# Mutations in a minibinder against the WRN helicase

The target is the helicase ATP-binding domain of mouse WRN (bifunctional 3'-5' exonuclease/ATP-dependent helicase).

Target sequence: HSVLEERRDNVVVMATGYGKSLCFQYPPVYTGKIGIVISPLISLMEDQVLQLELSNVPACLLGSAQSKNILGDVKLGKYRVIYITPEFCSGNLDLLQQLDSSIGITLIAVDEAHCISEWGHDFRSSFRMLGSLKTALPLVPVIALSATASSSIREDIISCLNLKDPQ

Starting binder: SRRNFVGYLNRNIAQAKADLRRLARELAEARRAGDKDREREAYDFYMQVGAVRRMVERMIRELRQ

Co-folded model of the target and the binder:
């Protein structure tokens, strides 16, 4: 069931490549606000940005090696979907707060959320720093997405991200 | 940008339909072989892809209003 209709935090477990990306790409297009996507793999984010650009949906990857025009365009609301790394997110929570207050952030998606859990074989400690998202942006829904769903991994995701009553 | 996203969604529906056909064959093959683990896996994926297709079709209807 789509997070769009409930507007609350969610954990989504889906097979890769069919609907998982749409869960975070559709709401910003529908609302005209910003969707923030946090992912561990720059190459995968670049592929998704390219896919959206080929479909004429404005998207970018915001990171350290960006031209200055991209950050300016982000602040002007040019992009519907903005991809960032966990490290960038943690170091730039003030930017996210600025974007939410000026343009609006309809959701924050944590893709590959199983990387939070030491029980998974793709653990990444930078994902555990994302716990401050709910404190910094308390009204913005957070959706955690993973292809794997053991109950210990799911509970780690909910606990680490401070998710509120997730489905 | 909404109209452009509908085009993107339609491509995803085409892929989902092709995968549903493939998964239906895999389910039938697993049943003939008596392979209960493959049968359950194929059934679960088939149901998941079907739900995704219905979700995408709903998104398209919402965007066209």
């Amino acid at each position: 069931h789509s997070v769009l209709e409930e507007r609350r935090d969610n954990v989504v477990v889906m097979a890769t490549g069919y609907g998982k990306s749409l869960c975070f790409q559709y709401p910003p297009v529908y609302t005209g606000k910003i969707g923030i996507v946090i992912s561990p793999l720059i190459s995968l984010m670049e592929d998704q940005v390219l896919q959206l650009e080929l479909s004429n949906v404005p998207a970018c990857l915001l990171g350290s090696a960006q031209s200055k025009n991209i950050l300016g365009d982000v602040k002007l609301g040019k992009y519907r979907v903005i991809y960032i790394t966990p490290e960038f997110c943690s170091g730039n929570l003030d930017l996210l707060q600025q974007l939410d207050s000026s343009i609006g952030i309809t959701l924050i998606a944590v893709d590959e959320a199983h990387c939070i859990s030491e029980w998974g074989h793709d653990f990444r400690s930078s994902f555990r720093m994302l716990g401050s998202l709910k404190t910094a942006l308390p009204l913005v829904p957070v959706i955690a997405l993973s292809a794997t769903a053991s109950s210990s991994i799911r509970e780690d995701i909910i606990s680490c991200l401070n998710l509120k009553d997730p489905q | 940008s909404r109209r452009n996203f509908v085009g993107y969604l339609n491509r995803n529906i085409a892929q989902a339909k092709a995968d549903l056909r493939r998964l239906a064959r895999e389910l039938a093959e697993a049943r003939r072989a008596g392979d209960k683990d493959r049968e359950r896996e194929a059934y679960d994926f088939y149901m998941q892809v079907g739900a995704v297709r219905r979700m995408v079709e709903r998104m398209i209807r919402e965007l066209r209003q």

All structures and binding outcomes here are computed predictions, untested by experiment.

## Round 1: Q48M

The starting design, the first template, had no reliable placement on the target, so its residues had no assignable contacts. Replacing its Gln48, in helix 2, with methionine weakened predicted binding. The variant could not be placed either, but the result may reflect a need for a polar group here.

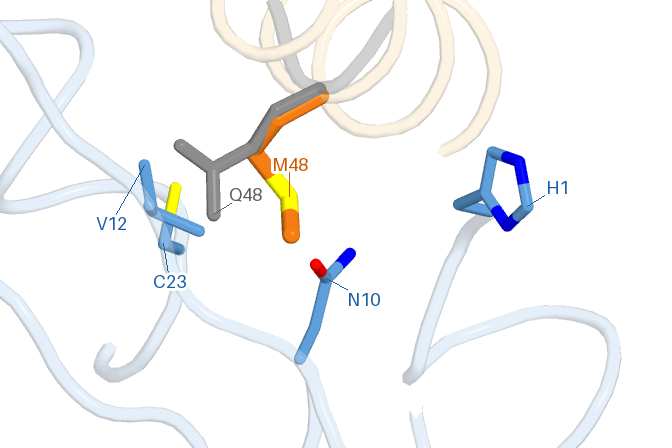
Q48M with the old side chain in gray, the new one in orange and target His1, Asn10, Val12 and Cys23 in blue. These views use one predicted model apiece and draw its polar contacts as dashes; the text goes by what most predictions agree on, which may be fewer bonds.

## Round 2: Q48M and M55N

The same mutation was paired with a change from Met55, also in binder helix 2, to the shorter, polar asparagine. Predicted binding was weaker than the template's. The position of the binder remained uncertain, and the two effects could not be separated.

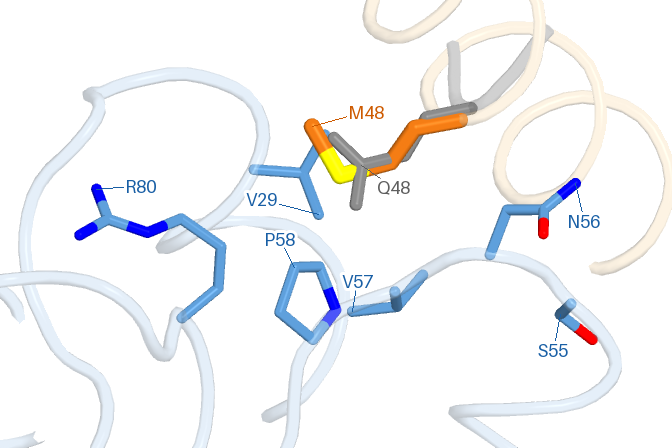
Q48M with target Val29, Ser55, Asn56, Val57, Pro58 and Arg80.

## Round 3: R2K and D19P

In binder helix 1, Arg2 became lysine and Asp19 became proline. The pair was predicted to be damaging. Lysine kept the positive charge, whereas proline lacks the backbone NH needed for helical hydrogen bonding. A distorted helix was therefore plausible, although neither mutation was tested alone.

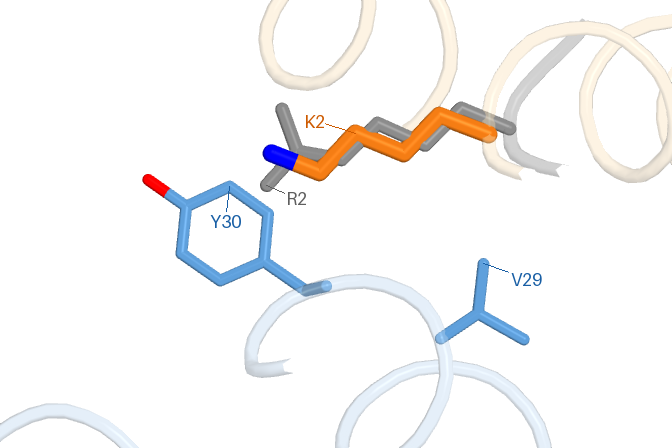
R2K with target Val29 and Tyr30.

## Round 4: E62Y

Glu62, near the end of binder helix 2, exchanged its carboxylate for the aromatic ring of tyrosine. Predicted binding weakened, and there were no dependable contacts to explain why.

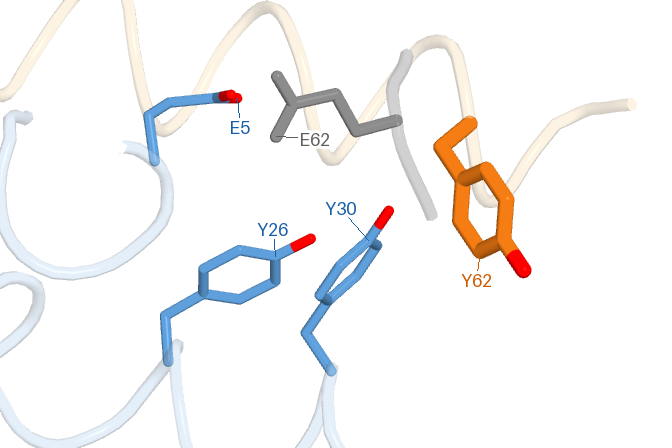
E62Y with target Glu5, Tyr26 and Tyr30.

## Round 5: R11Q

Glutamine replaced Arg11 in binder helix 1, removing a charge while keeping a polar side chain. The mutation was predicted to be tolerated, with little change either way, and was not carried forward. That charge apparently mattered little in this background.

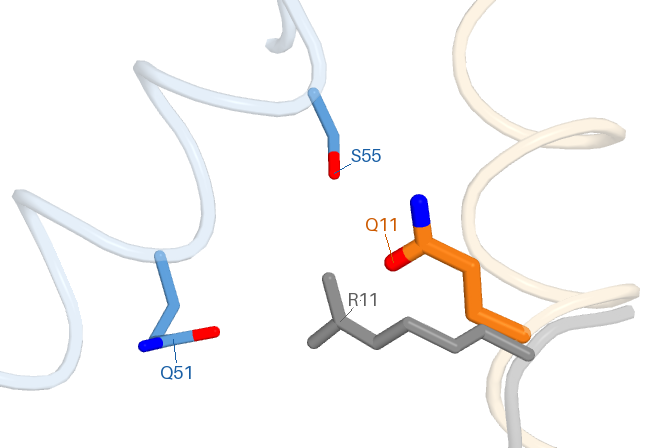
R11Q with target Gln51 and Ser55.

## Round 6: N4S and Q48M

Asn4, early in binder helix 1, was shortened to serine, and Gln48 again became methionine. The variant had weaker predicted binding and no settled placement. Q48M had been unfavorable alone, so this said little about serine.

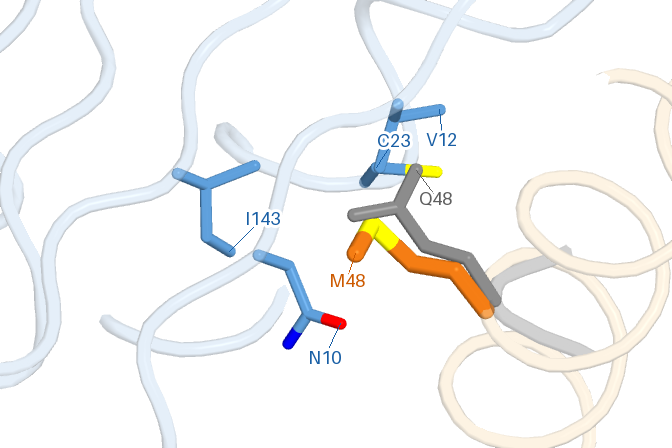
Q48M with target Asn10, Val12, Cys23 and Ile143.

## Round 7: Y8N and L63F

Binder helix 1 lost an aromatic ring as Tyr8 became asparagine, while helix 2 gained one as Leu63 became phenylalanine. This combination was predicted to be damaging. Without a trustworthy model of either complex, the cause remained open.

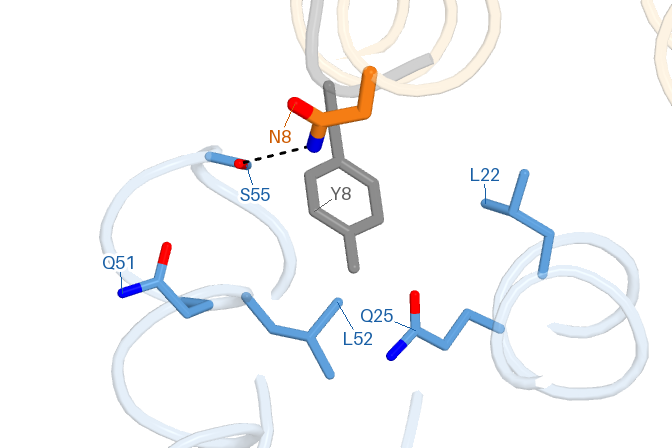
Y8N with target Leu22, Gln25, Gln51, Leu52 and Ser55.

## Round 8: M59V

Met59 in binder helix 2 was changed to valine, and predicted binding became weaker. Valine is also hydrophobic, but it has less reach and its branched beta carbon suits helices less well. Either property could have contributed.

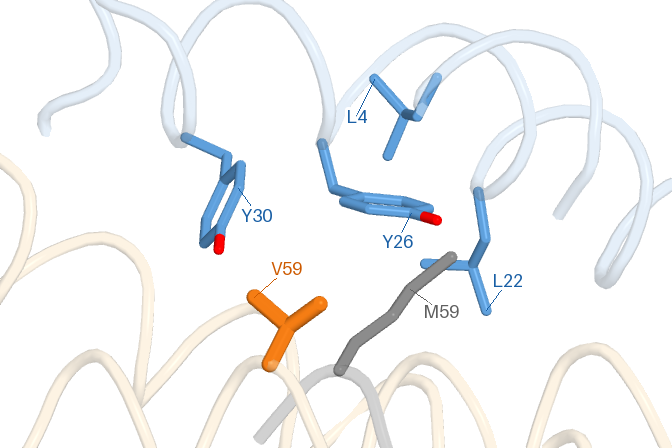
M59V with target Leu4, Leu22, Tyr26 and Tyr30.

## Round 9: R2A

Trimming binder Arg2 to alanine removed both its charge and most of its side chain. The mutation was predicted to be damaging. Arginine evidently contributed something, although no contact could be identified, and the starting design remained the template.

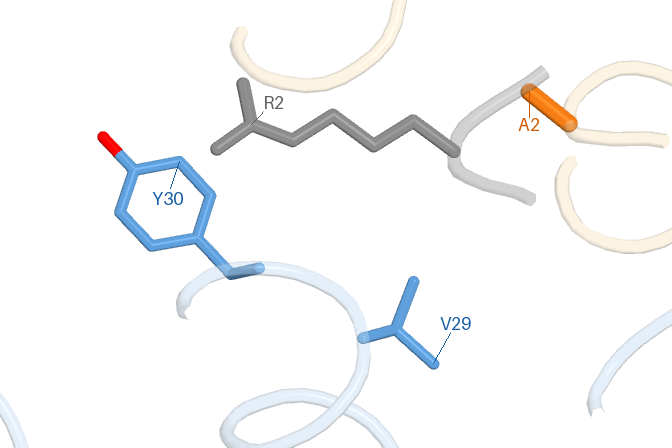
R2A with target Val29 and Tyr30.

## Round 10: R11K and Q48E

Arg11 in binder helix 1 became lysine, and Gln48 in helix 2 became glutamate. Neither original residue had assignable contacts. Predicted binding was far stronger, and this variant became the template.

The binder now had a defined place on the target. Its Glu48 lay against target Met14 and Ala15 and formed hydrogen bonds with the backbone of Ala15 and Thr16 and with the Thr16 side chain. Binder Lys11 only grazed target Ser55. A carboxylate can accept hydrogen bonds on both oxygens, which suits a loop offering backbone NH groups and a hydroxyl. Glu48 was thus the likelier source of the gain, though it was not tested alone.

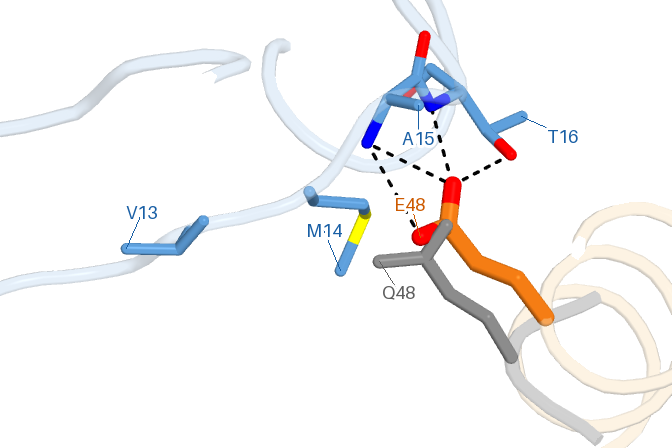
Q48E with target Val13, Met14, Ala15 and Thr16.

## Round 11: A16I and V52L

Two binder residues were enlarged. Ala16 in helix 1, which brushed target Tyr18, became isoleucine. Val52 in helix 2, nestled against target Met14, Thr16, Tyr18 and Gly19, became leucine. Predicted binding was far weaker, and the binder could no longer be placed reliably. Crowding was a reasonable inference, particularly in the close surroundings of position 52, but either mutation could have caused it.

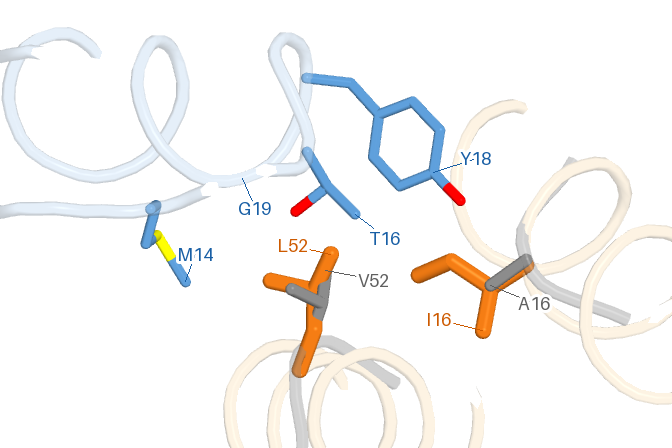
V52L and A16I with target Met14, Thr16, Tyr18 and Gly19.

## Round 12: V52S

Binder Val52, resting on that same patch from target Met14 to Gly19, was changed alone to serine. This was predicted to be highly damaging. No dependable binding arrangement remained, suggesting that a small, polar side chain could not replace valine's nonpolar packing.

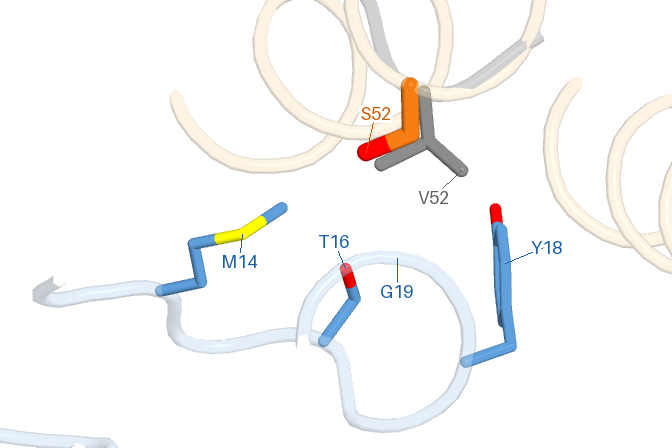
V52S with target Met14, Thr16, Tyr18 and Gly19.

## Round 13: V56A

Val56 in binder helix 2, in marginal contact with target Leu22, was reduced to alanine. The mutation was predicted to be strongly advantageous and joined R11K and Q48E in the template.

Ala56 still only skimmed Leu22, but contacts shifted elsewhere: binder Met55 gained packing against target Cys23, while binder Phe5 lost its contact with Leu22. The smaller, helix-favoring alanine may have let the helices settle better on the target. A residue with little direct contact can still influence how its neighbors fit.

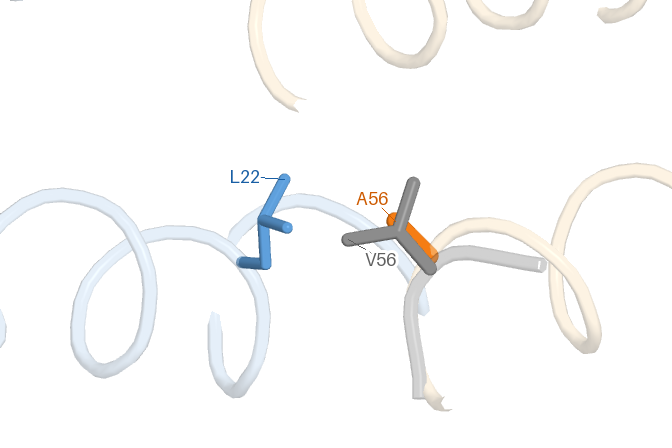
V56A with target Leu22.

## Round 14: Y8V and D19F

In binder helix 1, Tyr8 became valine and Asp19 became phenylalanine. The tyrosine had lain against target Leu22, Gln25, Gln51, Leu52 and Ser55, with a hydrogen bond to Gln25, and the aspartate had hydrogen-bonded to target Tyr18. Predicted binding was much weaker, and the binder's placement became uncertain. Valine lacks tyrosine's broad ring, and neither new side chain could retain the hydrogen bonds, so both mutations may have contributed.

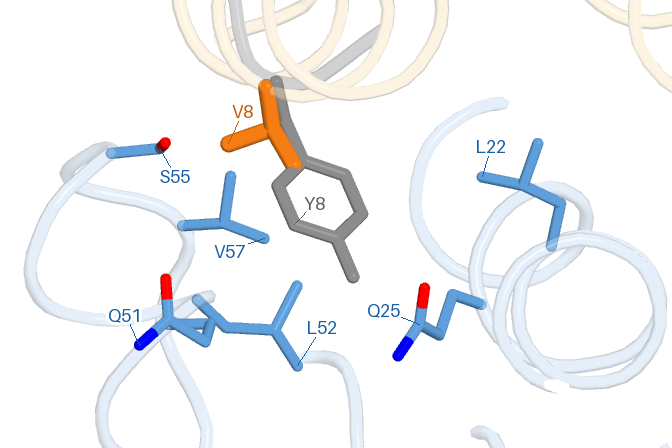
Y8V with target Leu22, Gln25, Gln51, Leu52, Ser55 and Val57.

## Round 15: E48R and E62D

Binder Glu48, hydrogen-bonded to target Ala15 and Thr16, became arginine. Binder Glu62, hydrogen-bonded to target Tyr26, became aspartate. Together they were predicted to be severely damaging, leaving no credible model of the complex. Arginine's positive, hydrogen-donating group was probably a poor substitute for an acceptor at the loop, and the shorter aspartate may have failed to reach Tyr26.

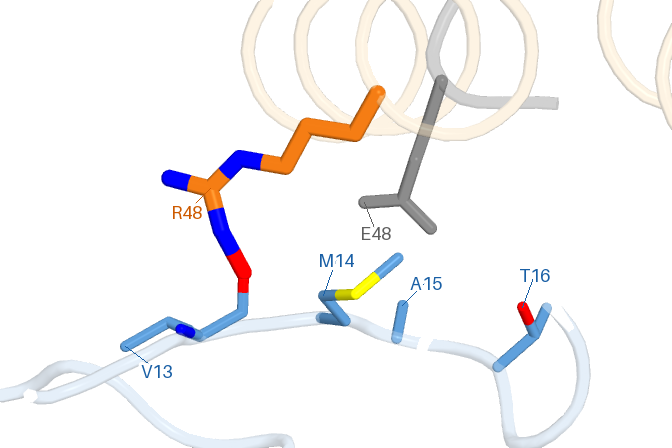
E48R with target Val13, Met14, Ala15 and Thr16.

## Round 16: R2M and M55T

Methionine replaced binder Arg2, which had rested on target Tyr30 and hydrogen-bonded to its backbone. Threonine replaced binder Met55, which had touched target His1, Leu22 and Cys23. The result was far weaker predicted binding.

Met2 kept the Tyr30 packing without the hydrogen bond, and Thr55 reached only His1. Binder Tyr8 also lost contact with target Gln51, as did binder Val52 with target Met14 and Thr16. The interface seemed to have loosened beyond the mutated sites, though each mutation's share was unknown.

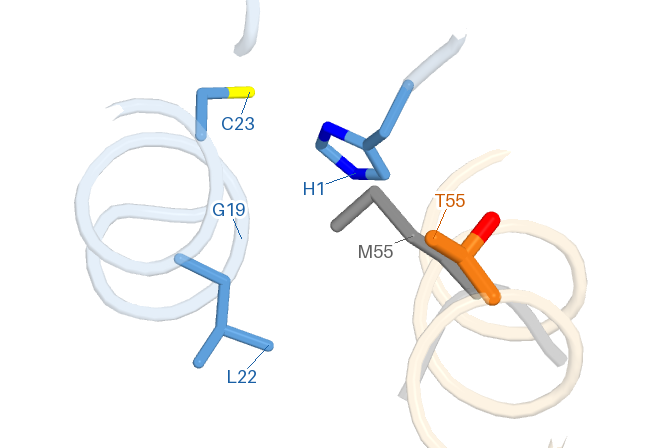
M55T with target His1, Gly19, Leu22 and Cys23.

## Round 17: E48Y and M59F

Binder Glu48, which engaged the target loop from Met14 to Thr16, became tyrosine. Binder Met59, which lay on target Leu22 and Tyr26, became phenylalanine. Predicted binding weakened greatly.

The binder sat differently, with Tyr48 against target Leu22, Leu52, Ser55 and Val57, and Phe59 against target Met14, Lys20 and Cys23. One or both rings may have been incompatible with the earlier arrangement, and the new packing apparently did not compensate for the lost interactions.

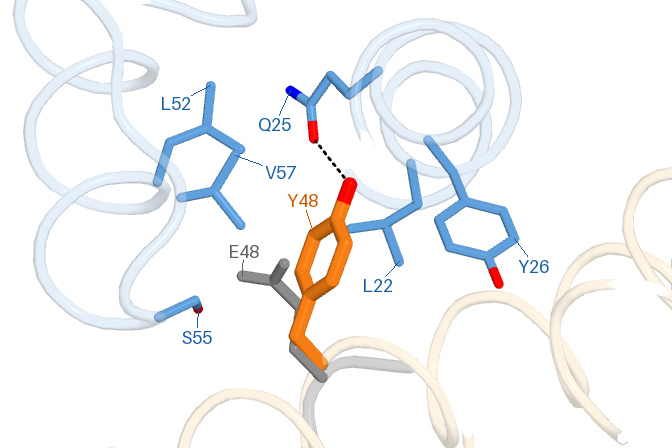
E48Y with target Leu22, Gln25, Tyr26, Leu52, Ser55 and Val57.

## Round 18: L63D

Leu63, at the end of binder helix 2 and in contact with target Tyr26 and Tyr30, became aspartate. This was predicted to be very damaging, and the binder lost its defined placement. The likely cost was exchanging nonpolar packing on aromatic rings for a charge that prefers water.

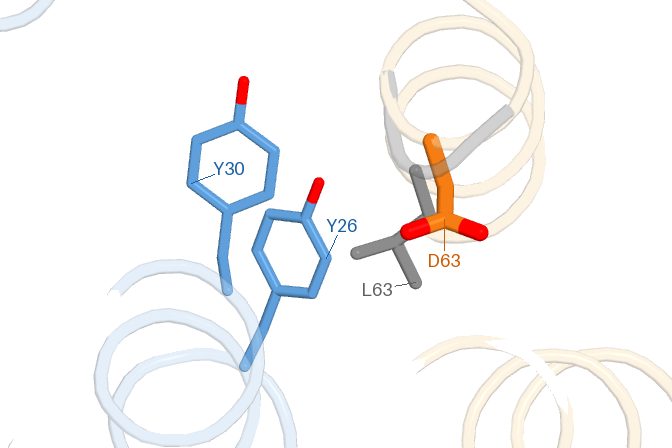
L63D with target Tyr26 and Tyr30.

## The final design: R11K, Q48E and V56A

The best design was the template from round 13, with a confidently modelled interface and far stronger predicted binding than the start.

Final binder: SRRNFVGYLNKNIAQAKADLRRLARELAEARRAGDKDREREAYDFYMEVGAVRRMAERMIRELRQ

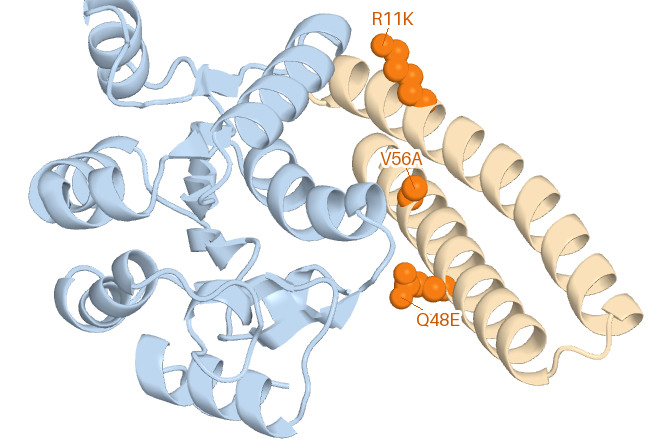
The whole final complex, with the target in pale blue, the binder in pale orange and the side chains changed by R11K, Q48E and V56A as orange spheres.

## What this target wants from a binder

On binder helix 2, the predictions favor a polar anchor followed by a nonpolar stripe. Glutamate at position 48 accepts hydrogen bonds from target Ala15 and Thr16, and a compact hydrophobic residue at 52, valine, fits beside it. Long, flexible methionines at 55 and 59 cover target Leu22 and its neighbors, while position 56 is better as alanine than valine. Leucine at 63 meets target Tyr26 and Tyr30, and glutamate at 62 adds a hydrogen bond to Tyr26.

On helix 1, they favor tyrosine at position 8, spanning target Leu22, Gln25 and Leu52, and arginine at 2, reaching the backbone of target Tyr30. In the final model, binder Phe5 adds aromatic packing, and binder Asn4, Lys11 and Asp19 hydrogen-bond to target Asn56, Ser55 and Tyr18, respectively.

Single mutations argue against serine at binder position 52, aspartate at 63, methionine at 48, valine at 59, tyrosine at 62 and alanine at 2. With less certainty, paired mutations suggest avoiding extra bulk at 16 and 52, positive or aromatic residues at 48, shorter side chains at 8 and 55, and proline or phenylalanine at 19.